The target is acyl-homoserine-lactone synthase.

Target sequence: MAPIQSHQLRHQAFVDRLRYAVPSHDGLEWDQYDTPRASYIVVEHDGRCAAVCRLVPTTAPYMLEELFPQLLPYAPPKSADIWEATRIAVDAALPAPARDAALRALIVGVQRFGLENGIRHFLGLMPVAIFKRTLVRNGVTVRILDAAAQPIDGIATAAGEILVDPATVERLAPSMAVAA

Starting minibinder: MKEKGFRIRALSLDSEEEEVDLDLLEFLIIFFEREYPNNPEYQEIKRKYEEAKTPEELKETLKEAKYLFVRLMMFQ

Predicted complex (target, then binder):
């Protein structure tokens, strides 16, 4: 039996992940950045995963450093206060208002993680339009590194500096319940 | 933590030194039972969870559950 290849299971769990060109061997292997150094922010709803994001410290190997250094207009940092955020996904089975709320909860979770761990900003890698529609629209301060943006698989893609800011948590947290 | 409709969790694969987070383990079991009930790796994790008698056994079960969760979420 192919437990994770069923169309029904895939449709129920997650459908829309941001896709980047990532080396892989059989679909049974981890992305090389899913290591013990990674942390994951998980948004739960009714025992389901409504949204998820991977966070990797720049003191470990990370995607922009190894695969897309051309998207950075500076040397890839190796600093405890800078991490990389990748693999952002929201459950496509949710209605649009719930997907928007799950995304806001994910942003709050990533921001809180940043505050708790002394992170000044996260590096992200996204199509330029996605930075605007998901993060900037929700009031997250992002410096999109436009000057180094390039097409990747035909899609205009950039790195961005996603500011960690207590004001972002304060502004967004009222749209969700207080976590214990 | 309680949230109206959403709960936010942080999951780290490299947390073997922590006390066993039973709340996280329970979430992962519920998640697997709902989304991947027939997955053979989950069924083994479920058996280990039900049979665990020591904190060390629960830590190992939690570690296995975290790894399976990441595999399922990251290789869709």
């Amino acid at each position: 039996m192919a437990p994770i290849q069923s169309h029904q299971l895939r449709h129920q769990a997650f459908v829309d992940r941001l896709r980047y060109a990532v080396p892989s061997h059989d679909g049974l292997e981890w992305d090389q950045y899913d290591t013990p150094r990674a942390s994951y922010i998980v948004v739960e709803h009714d025992g389901r995963c409504a949204a998820v994001c991977r966070l990797v410290p720049t003191t470990a190997p990370y995607m922009l450093e190894e695969l897309f250094p051309q998207l950075l207009p500076y040397a890839p940092p190796k600093s405890a206060d800078i991490w990389e955020a990748t693999r952002i996904a929201v459950d496509a089975a949710l209605p649009a208002p719930a997907r928007d709320a799950a995304l806001r909860a994910l942003i709050v979770g990533v921001q809180r993680f940043g505050l708790e761990n002394g992170i000044r900003h996260f590096l992200g890698l996204m199509p330029v339009a996605i930075f605007k529609r998901t993060l900037v629209r929700n009031g997250v301060t992002v410096r999109i590194l436009d000057a180094a943006a390039q097409p990747i698989d035909g899609i205009a893609t950039a790195a961005g500096e996603i500011l960690v800011d207590p004001a972002t948590v304060e502004r967004l947290a009222p749209s969700m319940a207080v976590a214990a | 933590m309680k949230e109206k409709g959403f709960r936010i969790r942080a999951l780290s694969l490299d947390s073997e030194e922590e006390e066993v987070d039973l709340d996280l383990l329970e979430f992962l079991i519920i998640f697997f039972e709902r989304e991947y009930p027939n997955n053979p790796e989950y069924q083994e994790i479920k058996r280990k969870y039900e049979e665990a008698k020591t904190p060390e056994e629960l830590k190992e079960t939690l570690k296995e559950a975290k790894y399976l969760f990441v595999r399922l979420m990251m290789f869709q």

Every structure and binding outcome here is a computed prediction, with nothing measured.

The R9Y mutant is predicted to bind the target far better. On the binder's strand, R9 forms a backbone hydrogen bond with target V42 and a salt bridge with target E44. Tyrosine keeps the backbone bond and rests against E44 instead. Its flat ring may suit this surface better, though the whole binder also shifts. This mutant becomes the parent, the base for further edits.

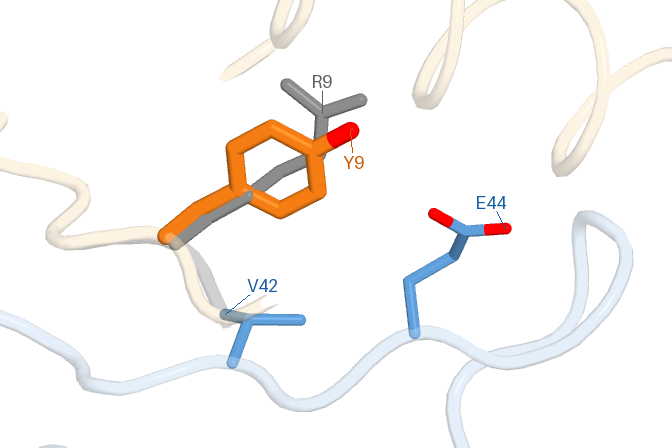
R9Y beside target V42 and E44, with the old side chain in gray, the new one in orange and target residues in blue. Dashes in these pictures mark polar contacts in a single prediction; some don't hold up in repeat predictions, and the text doesn't count them.

Our model suggests that I8R greatly hinders recognition of the target. The strand's I8 nestles among target A105, V108, G109 and M176. Arginine keeps only part of that contact, and the binder shifts. Putting a positive charge on a nonpolar patch, close to target R112, probably explains the loss. The parent keeps I8.

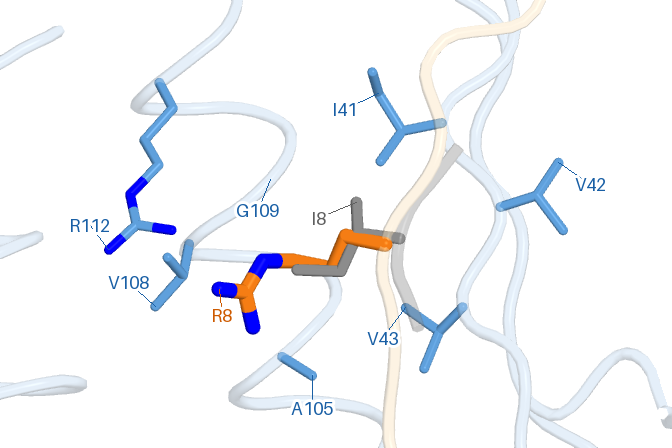
I8R with target A105, V108, G109 and R112.

With R34K, the binder is expected to hold the target about as firmly. On the binder's first helix, both side chains hydrogen-bond to the backbone of target D46. Lysine adds a salt bridge to D46 and leaves the like-charged target R48, but contacts lost elsewhere may cancel any benefit. The edit is not kept.

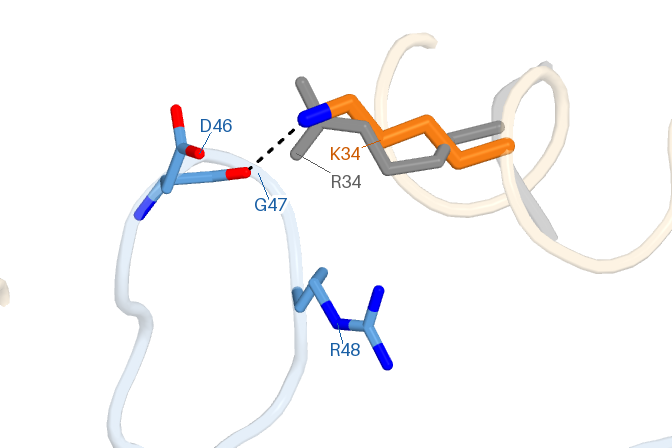
R34K near target D46, G47 and R48.

The R7L mutant binds far worse in the model. Either residue at this strand position touches target E44 and pairs with its backbone, so the contacts don't explain the drop. Losing a positive charge near that glutamate is one possible cause. R7 stays.

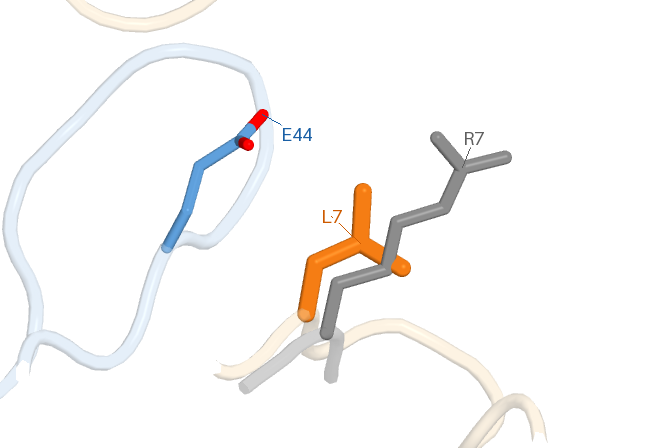
R7L next to target E44.

Our model suggests that E3R enhances recognition. E3, in the binder's opening loop, has no lasting contact with the target. Arginine forms a salt bridge with target E44 and a backbone hydrogen bond with target G47. These seem to outweigh the hydrogen bonds lost elsewhere as the binder resettles, and this mutant becomes the parent.

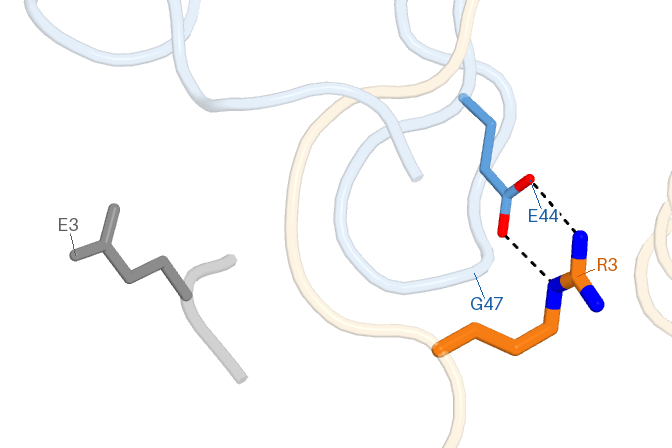
E3R with target E44 and G47, the old binder laid onto the new pose.

With F6W+E51Q+F75G, the binder is predicted to hold the target more firmly. On the strand, tryptophan keeps phenylalanine's contacts with target V43, H45, A101, A102 and A105, and its larger ring also reaches M176. Binder position 51, on the second helix, makes no steady contact either way, and the tail's F75 only grazes the target before glycine replaces it. F6W is a plausible contributor, but it isn't tested alone. All three edits carry forward.

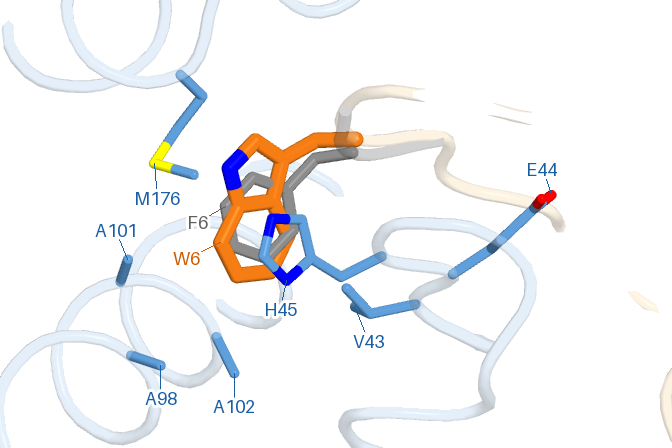
F6W among target V43, H45, A101, A102 and M176.

The W6F+I8V+F27Q mutant is computed to bind far worse. On the strand, phenylalanine trades target A105 and M176 for A50 and A98, and valine only skims the patch that isoleucine fills. On the first helix, glutamine gives up F27's contacts with target V42, E44, G47, R48 and C49. The binder shifts, and lost nonpolar contact is the likely cause, though no single edit can be blamed. The parent stands.

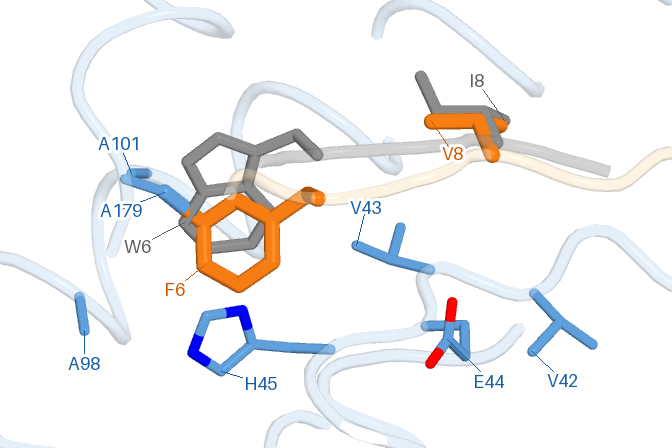
W6F and I8V with target V42, V43, H45, A98 and A101.

Our model suggests that Y9I+R34Q+M74Q severely hinders recognition. In the parent, the strand's Y9 lies against target E44 and hydrogen-bonds to it, the first helix's R34 bonds to the backbone of target G47, and the tail's M74 rests on target D34 and R87. The mutant cannot be placed reliably on the target, so there are no new contacts to explain the drop. None of these edits is kept.

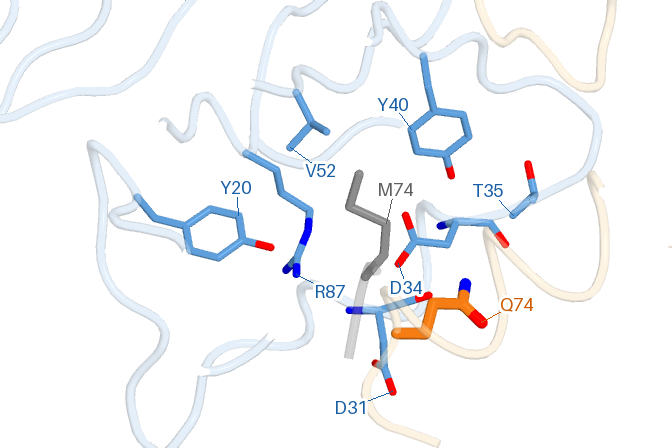
M74Q with target D34, Y40, V52 and R87, the mutant laid onto the parent's pose.

With R3K+M73Y+M74F, the binder is expected to hold the target far less firmly. Lysine keeps the opening loop's positive charge, yet loses R3's links to target E44 and G47. On the binder's third helix, tyrosine gains contact with target C49 but lacks M73's backbone hydrogen bond to target Y20. Next door, phenylalanine swaps target D34 for Y40 and V52. Binder G5 and R7 also lose polar contacts, and the added aromatic bulk apparently can't compensate. The parent is unchanged.

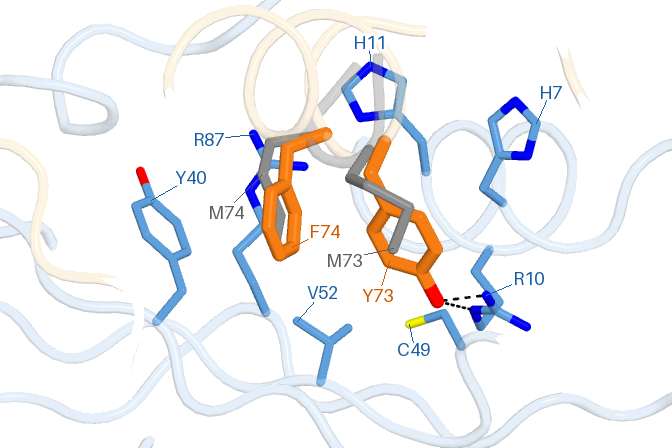
M73Y and M74F with target Y40, C49, V52 and R87.

The I8N mutant is predicted to bind worse. From the strand, asparagine hydrogen-bonds to the backbone of target A105 and still touches G109, but loses isoleucine's contacts with target V108 and V178. A polar bond seems a poor substitute for a hydrophobic fit here, and I8 stays.

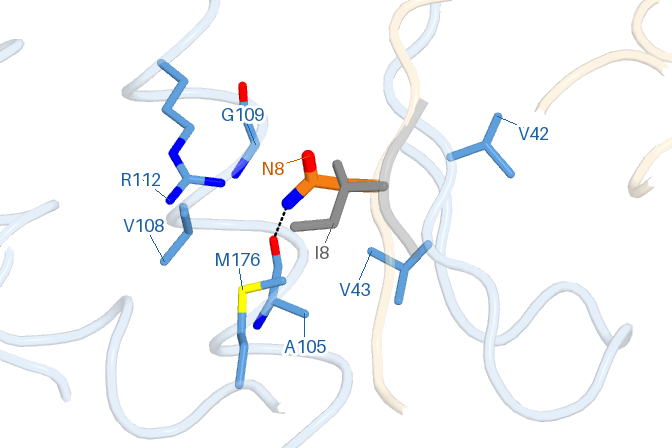
I8N with target A105, V108 and G109.

Our model suggests that E35K+E50K+M73Y hinders recognition. E35, on the binder's first helix, touches target F14 and forms a salt bridge with target R17. Lysine reverses the charge and loses both contacts. Position 50, on the second helix, has no lasting contact before or after, while Y73 again gains target C49 and loses the bond to Y20. The broken salt bridge is a reasonable suspect, though the edits aren't separated. All three are dropped.

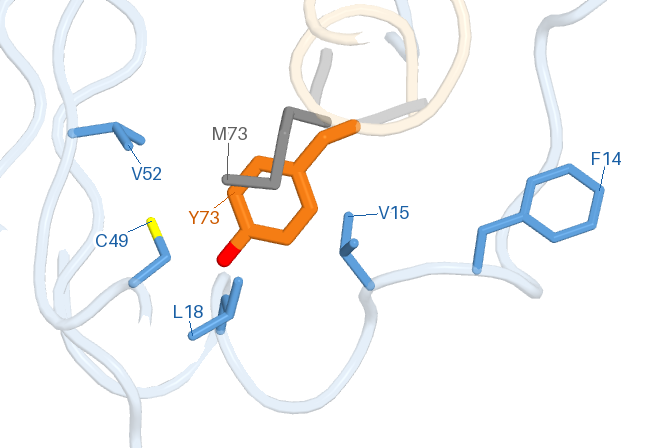
M73Y with target F14, C49 and V52.

With I8R, now made on the current parent, the modelled binder holds the target far less firmly. Arginine still reaches from the strand to target A105 and V108, but gives up G109 and V178 and again sits near target R112. The same result in two backgrounds strengthens the inference that a positive charge is unwelcome on this patch. I8 is retained.

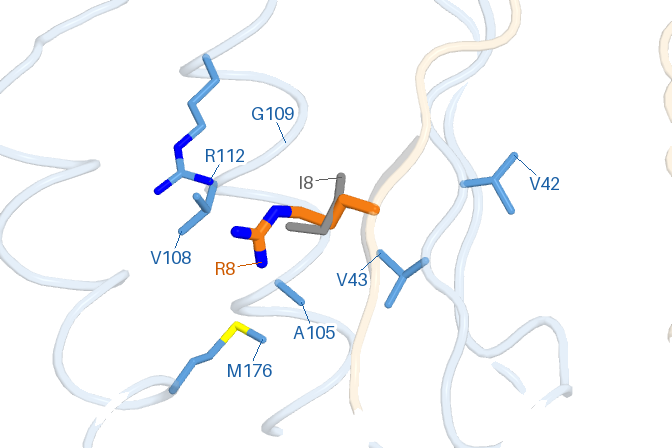
I8R beside target A105, V108, G109 and R112.

The L13M mutant is computed to bind worse. In the loop after the binder's strand, leucine rests on target P36. Methionine keeps that contact and adds target Y40, while binder L11 loses its side-chain contact with Y40. The longer side chain may simply displace a better-placed neighbor. The parent keeps L13.

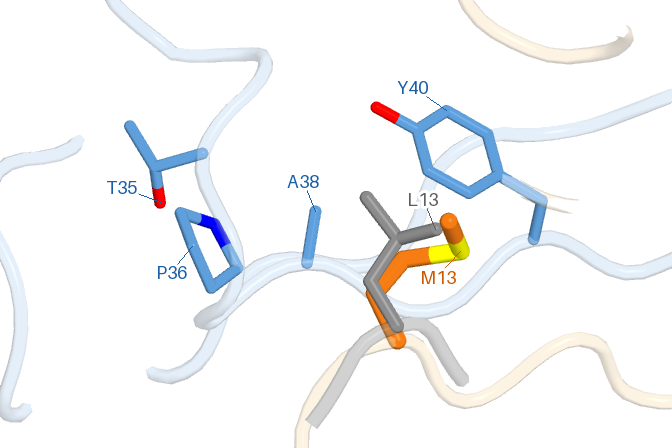
L13M with target P36 and Y40.

Our model suggests that R3K+L11F+M73Y greatly hinders recognition. In the opening loop, lysine only brushes target D46, giving up the bonds to E44 and G47. On the strand, phenylalanine keeps leucine's contacts with target Y40 but loses V42. On the third helix, tyrosine touches target C49 and hydrogen-bonds to its backbone, in place of the bond to target Y20. The binder shifts, and its G5 and R7 again lose polar contacts. Both mutants containing R3K fare very poorly, but both also carry M73Y and another edit, so the cause remains open. The parent stands.

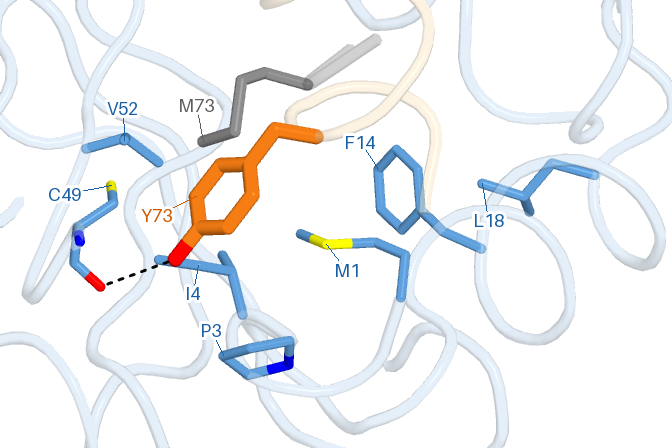
M73Y with target F14, L18, C49 and V52.

With R7M, the binder is predicted to hold the target less firmly. Methionine preserves the strand's backbone bond to target E44 and still lies against it, but cannot form the salt bridge that R7 makes in this parent. Together with R7L, this suggests that the position benefits from a positive charge. R7 stays.

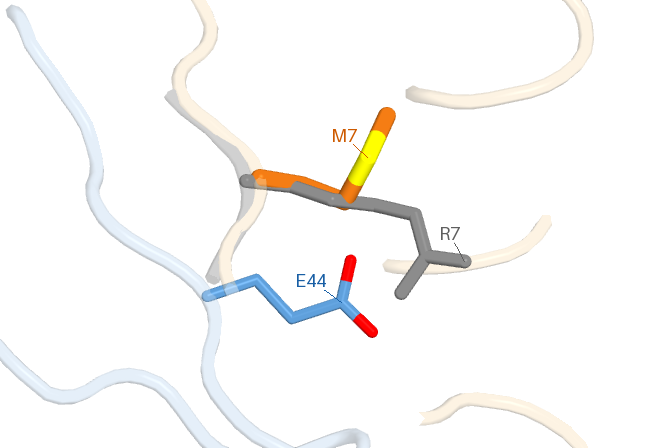
R7M next to target E44.

The best design overall carries E3R+F6W+R9Y+E51Q+F75G and is predicted to bind far better than the start, with a confidently modelled interface.

Final minibinder: MKRKGWRIYALSLDSEEEEVDLDLLEFLIIFFEREYPNNPEYQEIKRKYEQAKTPEELKETLKEAKYLFVRLMMGQ

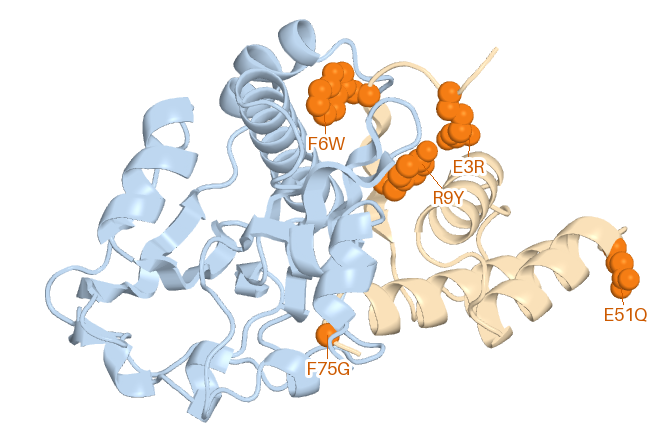
The whole final complex, with the target in pale blue, the binder in pale orange and the side chains that differ from the start as orange spheres.

The predictions favor a binder strand that pairs its backbone with target Y40, V42 and E44. Along that strand, they favor a large aromatic such as W6 against target V43, H45 and the nearby alanines, and a well-fitting hydrophobic residue such as I8 on target A105, V108 and G109. Around target E44, they favor arginines at binder positions 3 and 7 and a tyrosine at 9.

Evidence for the supporting positions comes mostly from combined edits, so it is less certain. It favors keeping the nonpolar contacts of binder L11, F27, M73 and M74, and the acidic E35 opposite target R17. The clearest things to avoid are a positive or polar side chain at binder position 8, an uncharged one at 7, and methionine in place of L13.